Reading the interface between a small binder and a nitrate reductase chaperone

The target is a nitrate reductase molybdenum cofactor assembly chaperone from Negativicutes. The site spans several helices and nearby loops, mixing charged and hydrophobic side chains.

Target sequence: MPRGVLLMETNRIQTPLLLTSYLFEYPSADWWEGVPTHAAAVVDVERPQSREVFEEFFGYIGETERQEFEDAYVRAFDFSQNTNLYLTTHNRTDFGKQSEEMLRYKQLFLDAGYDLERELPDYLPALLELAAAVPERTSLHILHEIQPKLELLRDRLIEAKLPYAFLLDVVLTEASALEGRTA

Starting binder, a 70-residue miniprotein: MEEEIKFIMEALGLDNIEELYDFLAERFRQRVRRYLKFKGNNEYDDDDEAYLEHLREYFELIKAVAKEMQ

Co-folded model of the target and the binder:
């Protein structure tokens, strides 16, 4: 590539990844203060289908009492091992396989030059933030590495009838669409 | 158990078992705070029991780590 051609090293799926990461975080007081800002960012989601999912999810937030929304989060992600946000826990694998997966995820952060602050590397919001912070090729690599776990978690969220399943649909379809456009 | 602790420390990038204990204790306190906020109704139910069981399991992990520190 000629040196004089300015390529924008943008990640075209950055916004949907960051919104998904935010929406999977615990709804603390700070989180609630951030809702208007993140809802406003939905206009920057390029794919209409993804944008519609975020619009519907923020609508769900606005239609649900705060305590009810917080309780639903805690039931889904603090209580249930089935829908746990720590991705290596979902296959009921033995310790050896879980250890291998966890360290492989740690390597994703290290290869990108990121140091996790007091968090396990299989935490879904952290992985999504990482994928949003790196160039598209690396982002696709990260998403492909965790894809089987994303699909399993999505299936579990569907079975639990939780709207968070639609957010994982966004991640999976954004990655697939991006890969098709870069081919 | 000793291999599991070593693995968790490597995954978190921790240098010693005291750091793991501190990490787990801080997470336990966070989960307790979430439970107190979750407790928004006046009656004990199955949701409360399930949550308290998860907190107990988490506390058992902390105790196991503390034993390994001795």

Nothing here is measured: every structure and outcome is a computed prediction. Each round edits the best design so far, called the parent. Edited residues belong to the binder, and the partners they contact belong to the target.

Problem: The starting binder has no reliable pose, so no contacts can be assigned to Glu10, in its first helix. Claim: changing Glu10 to Ala improves predicted binding. Agree or disagree?

Solution: Disagree; it is about equal. The pose remains uncertain, and the parent stays.

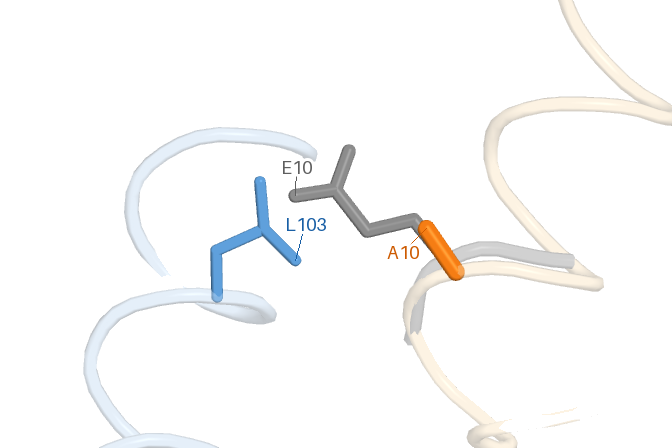
Glu10 to Ala near target Leu103, with the old side chain gray, the new one orange and the target's residues blue. Dashes in these pictures mark polar contacts in a single prediction; only those that persist from model to model count as bonds in the text.

Problem: Leu12, in the same helix, also lacks assignable contacts. True or false: Leu12 to Phe changes predicted binding very little.

Solution: False; it deteriorates, and the edit is dropped. Without a trustworthy pose, contacts cannot say why.

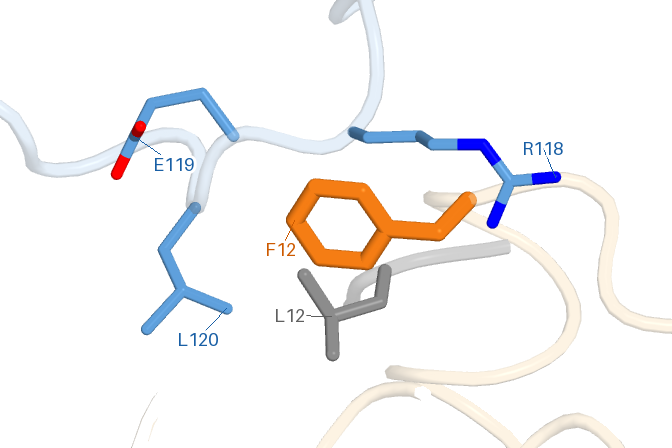
Leu12 to Phe near target Arg118, Glu119 and Leu120.

Problem: Asp47 sits in the third helix, with no known partner. How does predicted binding shift, if at all, with Asp47 to Gln?

Solution: It shifts sharply upward, and this becomes the parent. A credible pose emerges, with Gln47 hydrogen-bonded to Arg75. Removing a charge from a very acidic stretch of the binder may ease its approach to the target's Asp71 and Asp78.

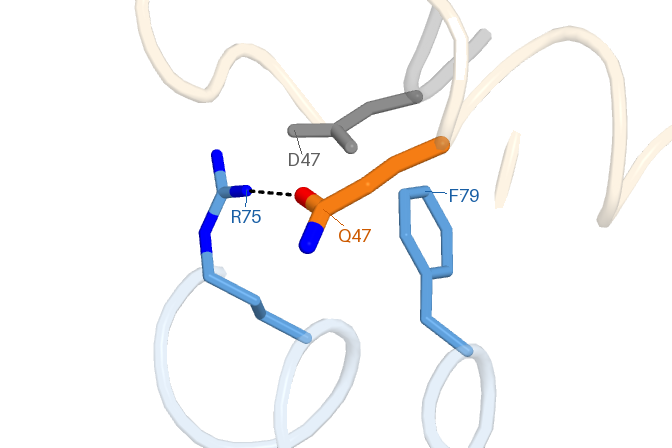
Asp47 to Gln near target Arg75 and Phe79, with the old binder superimposed on the new pose.

Problem: In the first helix, Phe7 rests against Phe95, Ser99 and Met102, while Ala11's backbone hydrogen-bonds to Lys106. State whether Phe7 to Leu with Ala11 to Met is favourable or unfavourable for predicted binding.

Solution: Unfavourable, so both are dropped. Met11 keeps the bond and reaches Ser99 and Met102, but Leu7 only grazes Ser99. Binder Lys37 and Lys39 also lose contacts with target Gln67 and Asp71. Lost aromatic packing is a plausible cause, though either edit could be responsible.

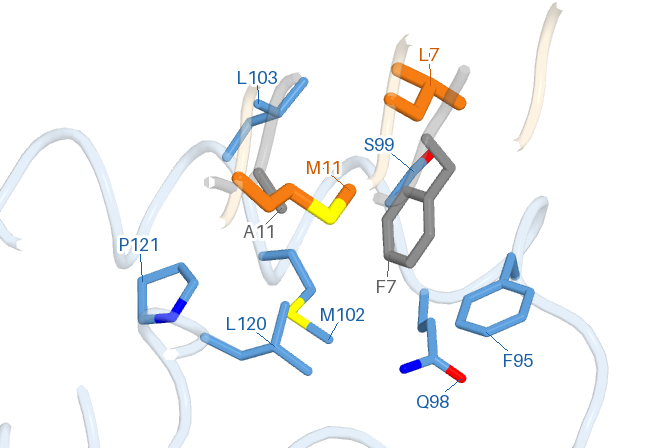
Phe7 to Leu and Ala11 to Met near target Phe95, Ser99 and Met102.

Problem: His54, in the third helix, has no lasting target contact. Is the modelled interaction likely to be reinforced by His54 to Arg?

Solution: Yes, likely reinforced, and this becomes the parent. Arg54 hydrogen-bonds to the backbone of Asp78 and Phe79 and lies against Gln81. Its length probably brings its hydrogen-bond donors within reach of carbonyls that histidine misses.

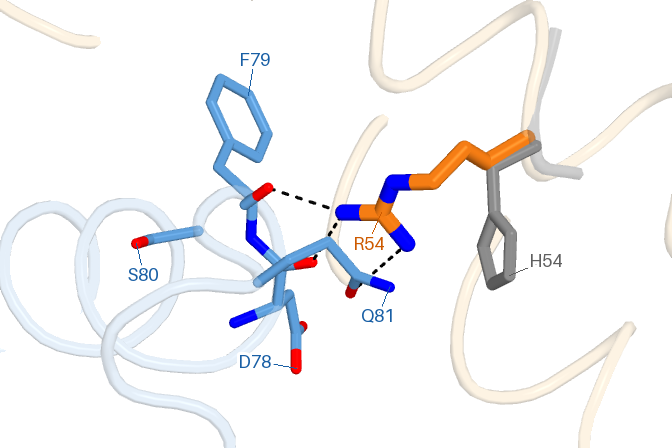
His54 to Arg near target Asp78, Phe79 and Gln81.

Problem: Ala11 offers just its backbone bond to Lys106, and Arg29, in the second helix, has no steady partner. Claim: Ala11 to Val with Arg29 to Asp is predicted to bind better than the parent. Agree or disagree?

Solution: Agree, and both edits carry forward. Val11 keeps the bond and nestles against Met102 and Pro121, while binder Phe7 gains Leu103. Asp29 finds no partner. Better hydrophobic filling is a reasonable explanation, but the charge reversal may also contribute.

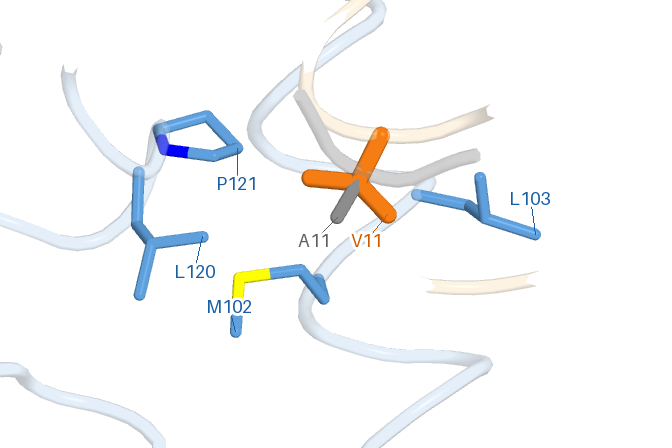
Ala11 to Val near target Met102, Leu103 and Pro121.

Problem: Phe23, in the second helix, leans on Arg118. Phe38, in the following loop, covers Asp71, Val74, Arg75 and Phe79. True or false: Phe23 to Leu with Phe38 to His changes predicted binding very little.

Solution: False; it deteriorates greatly, and the parent stays. Leu23 still touches Arg118. His38 hydrogen-bonds to Asp71 and touches Glu70 and Val74, but loses Arg75 and Phe79. A polar ring may suit this patch poorly, though the two edits are not separated.

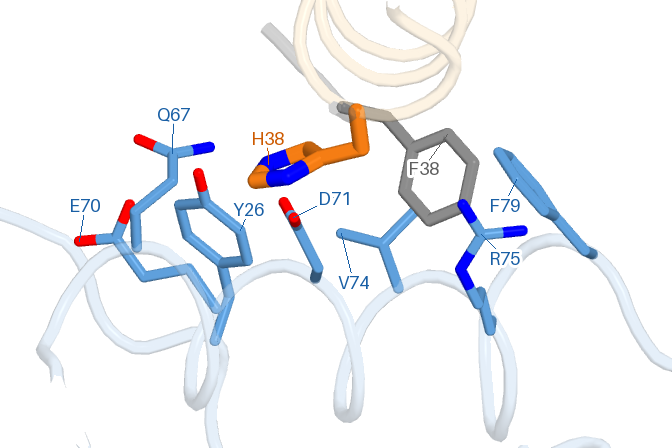
Phe38 to His near target Asp71, Val74, Arg75 and Phe79.

Problem: Tyr51, in the third helix, lies across Asp78 and Phe79. How does predicted binding shift with Tyr51 to Gln?

Solution: It shifts downward, so Tyr51 stays. Gln51 touches only Phe79. Binder Lys37 and Lys39 lose contacts with Gln67 and Asp71, which binder Asn41 and Asn42 take up. The broad ring may help seat the whole region.

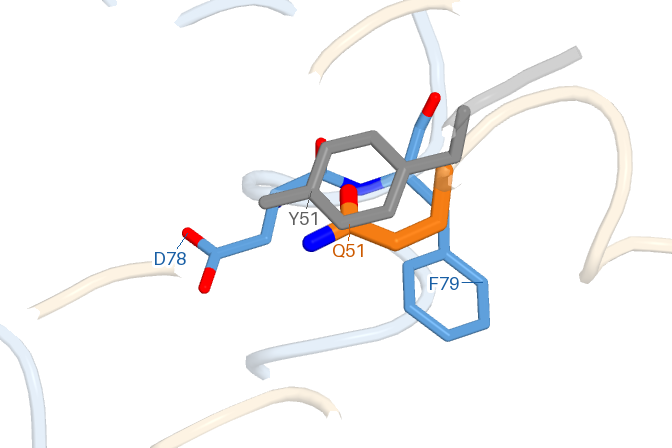
Tyr51 to Gln near target Asp78 and Phe79.

Problem: Glu4, early in the first helix, makes no consistent contact. State whether Glu4 to Lys is favourable or unfavourable in the model.

Solution: Neither; it looks neutral and is not kept. Lys4 reaches Phe95, but this peripheral contact apparently adds little.

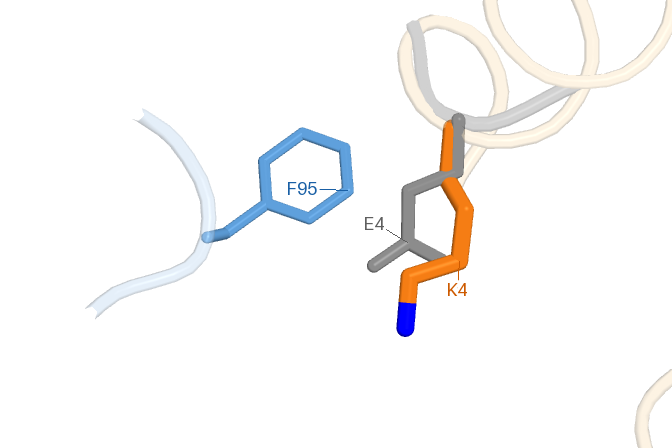
Glu4 to Lys near target Phe95.

Problem: The parent still has Glu4 unpartnered and Tyr51 on Asp78 and Phe79. Is the modelled interaction likely to be reinforced by combining Glu4 to Lys with Tyr51 to Gln?

Solution: No, likely badly undermined, and the pair is dropped. Lys4 again meets Phe95, and Gln51 again loses Asp78. The separate rounds point toward Gln51, but the contacts do not explain why the pair fares so much worse.

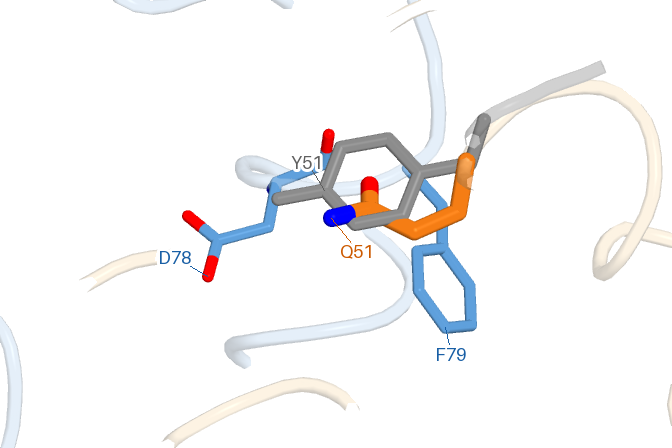
Tyr51 to Gln, made alongside Glu4 to Lys, near target Asp78 and Phe79.

Problem: Consider again Tyr51's ring on Asp78 and Phe79. Claim: Tyr51 to Ala gives a better predicted binder. Agree or disagree?

Solution: Disagree; it is worse and is discarded. Ala51 retains only Phe79, and the binder's loop contacts rearrange much as with glutamine. This suggests that the missing ring matters more than glutamine's polarity.

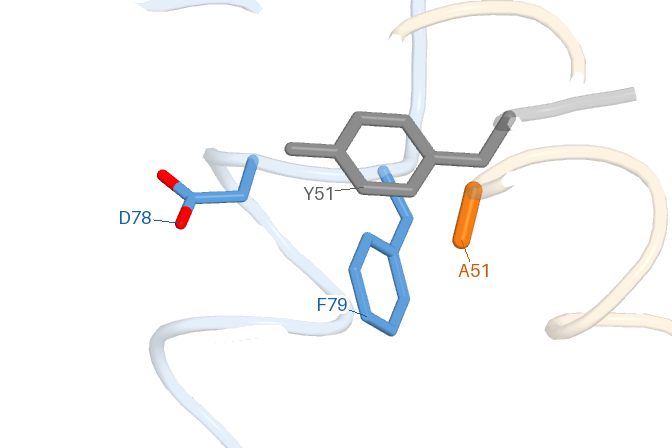
Tyr51 to Ala near target Asp78 and Phe79.

Problem: Ile17, in the second helix, has no stable target contact. True or false: Ile17 to Tyr changes predicted binding very little.

Solution: True, and the parent stays. Tyr17 is also away from the target, so its ring presumably has nothing to offer there.

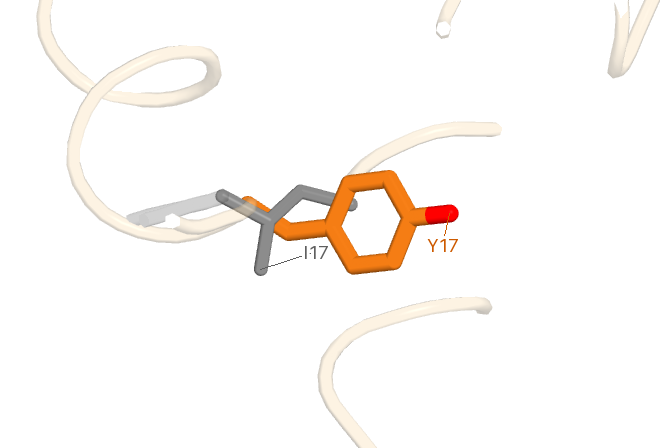
Ile17 to Tyr, with no target residue close enough to draw.

Problem: Arg34, in the second helix, rests on Tyr26 and forms a salt bridge with Asp78. How does predicted binding shift with Arg34 to Leu?

Solution: It shifts steeply downward, and the edit is rejected. The binder no longer has a dependable pose. Leucine cannot pair with a carboxylate, so an anchor is probably lost.

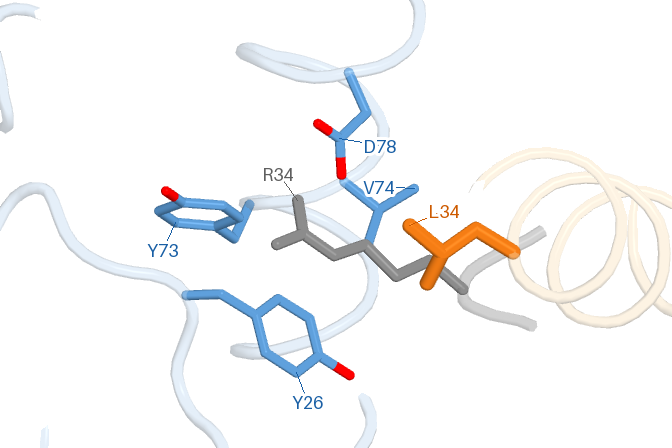
Arg34 to Leu near target Tyr26 and Asp78.

Problem: Tyr51 still covers Asp78 and Phe79, with target Arg75 nearby. State whether Tyr51 to Asp is favourable or unfavourable for predicted binding.

Solution: Strongly unfavourable, so Tyr51 remains. Asp51 forms a salt bridge with Arg75 and touches Phe79, but binder Phe38 loses Phe79, and binder Lys39 comes near the like-charged Arg75. Beyond removing the ring, the edit puts an acid near Asp78, which may deepen the loss.

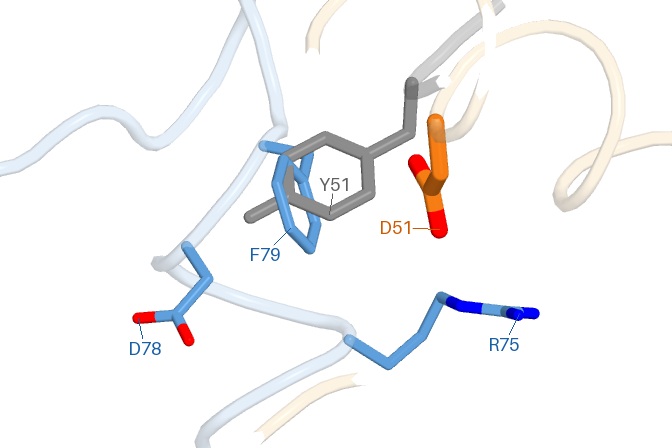
Tyr51 to Asp near target Arg75, Asp78 and Phe79.

Problem: In the second helix, Arg27 hydrogen-bonds to Tyr86 and pairs with Glu119, while Tyr35 contacts Phe79. Is the modelled interaction likely to be reinforced by Arg27 to His with Tyr35 to Phe?

Solution: No, likely undermined, and neither is kept. Phe35 preserves its contact, but His27 merely brushes Tyr86 and loses Glu119. New salt bridges from binder Asp45 and Asp48 to Arg75 do not compensate. Losing arginine's reach and charge is the likelier cause, though it is not tested alone.

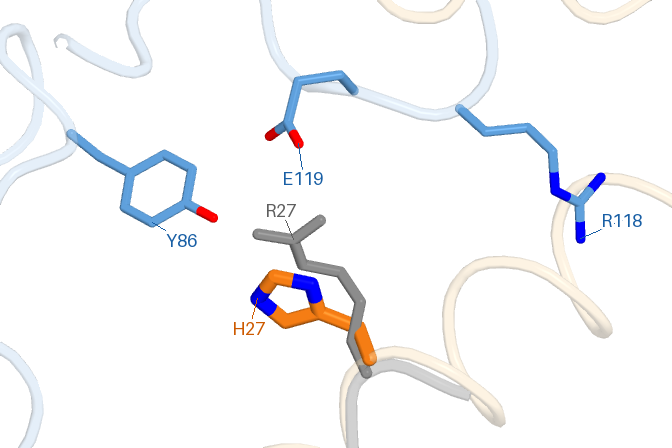
Arg27 to His near target Tyr86 and Glu119.

Problem: Phe23 lies against Arg118, and Phe38 spans Asp71, Val74, Arg75 and Phe79. Claim: Phe23 to His with Phe38 to Thr improves predicted binding. Agree or disagree?

Solution: Disagree; it is worse, and the parent stays. His23 keeps its contact and adds a hydrogen bond to Arg118's backbone. Thr38 reaches only Asp71 and Val74, and the backbones of binder Lys39 and Gly40 release Asp71. Both replacements of Phe38 lose Arg75 and Phe79, implicating that ring without isolating it.

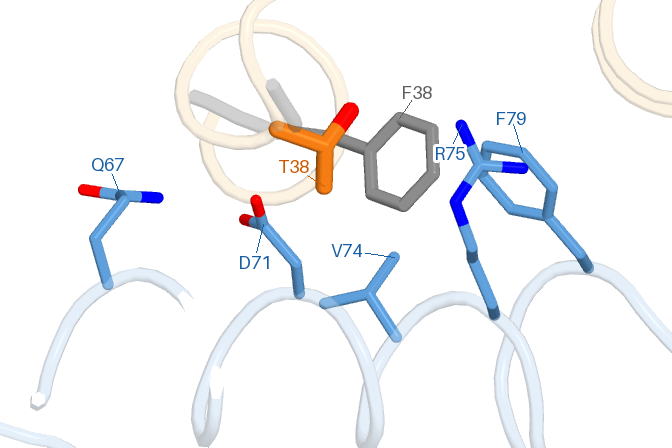
Phe38 to Thr near target Asp71, Val74, Arg75 and Phe79.

Problem: Arg34 still sits on Tyr26 and pairs with Asp78. True or false: Arg34 to Tyr changes predicted binding very little.

Solution: False; it deteriorates severely, and Arg34 stays. As with leucine, the pose becomes uncertain. Bulk and a hydroxyl apparently cannot replace the positive charge.

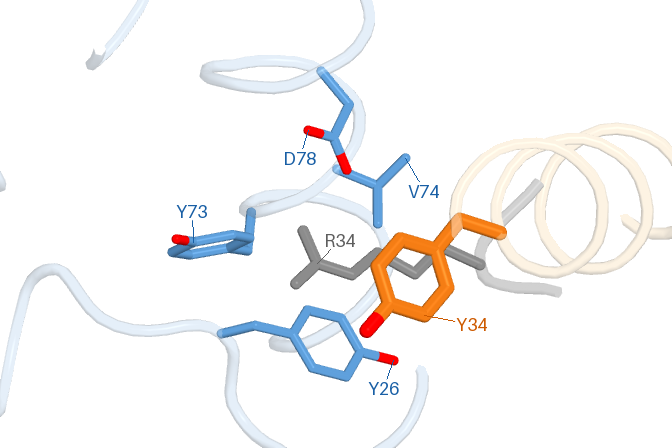
Arg34 to Tyr near target Tyr26 and Asp78.

Problem: In the current parent, Glu10 touches Leu103. How does predicted binding shift with Glu10 to Phe?

Solution: It doesn't shift appreciably, so the edit is not kept. Phe10 contacts Leu103 and Lys106, with a backbone hydrogen bond to the latter, and binder Leu12 gains a backbone bond to Arg118. These additions bring no evident benefit.

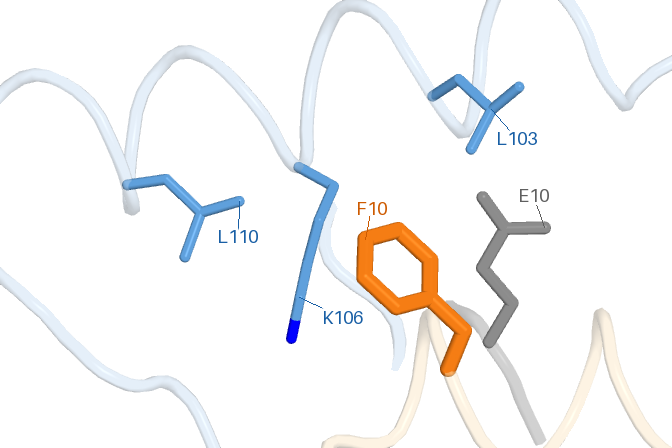
Glu10 to Phe near target Leu103 and Lys106.

The best design carries Ala11 to Val, Arg29 to Asp, Asp47 to Gln and His54 to Arg. It has a well-defined modelled interface and is predicted to bind far better than the start.

Final sequence: MEEEIKFIMEVLGLDNIEELYDFLAERFDQRVRRYLKFKGNNEYDDQDEAYLERLREYFELIKAVAKEMQ

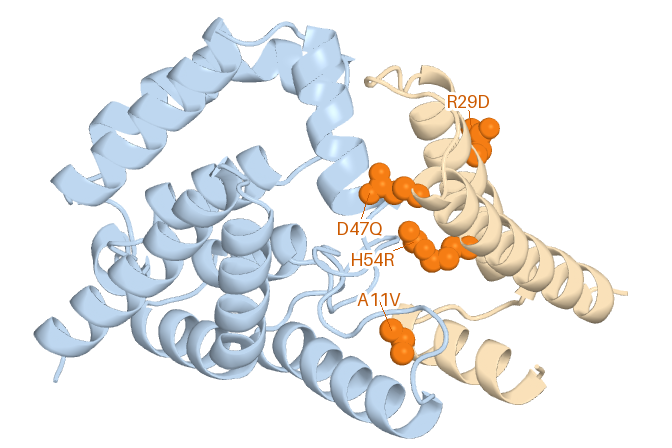
The final complex, with the target pale blue, the binder pale orange and the changed side chains as orange spheres.

The predictions favour a binder that surrounds the target's Asp78 and Phe79. Binder Arg34 supplies a salt bridge to Asp78, joined by Arg31, while Arg54 reaches the adjacent backbone. Aromatic rings at binder positions 35, 38 and 51 gather around Phe79, as does neutral Gln47, which rests there in the final model.

On the target's Phe95, Met102, Leu103 and Pro121, the models favour binder Phe7 and a compact hydrophobic Val11. Long, positive Arg27 suits target Tyr86 and Glu119. Support for these positions, and for Phe38, comes only from paired edits.

The predictions argue against removing the charge at binder position 34, replacing the rings at 7, 38 or 51 with smaller or more polar side chains, and placing aspartate at 47 or 51. Edits tried alone at 4, 10 and 17 make little computed difference, even when they add contacts.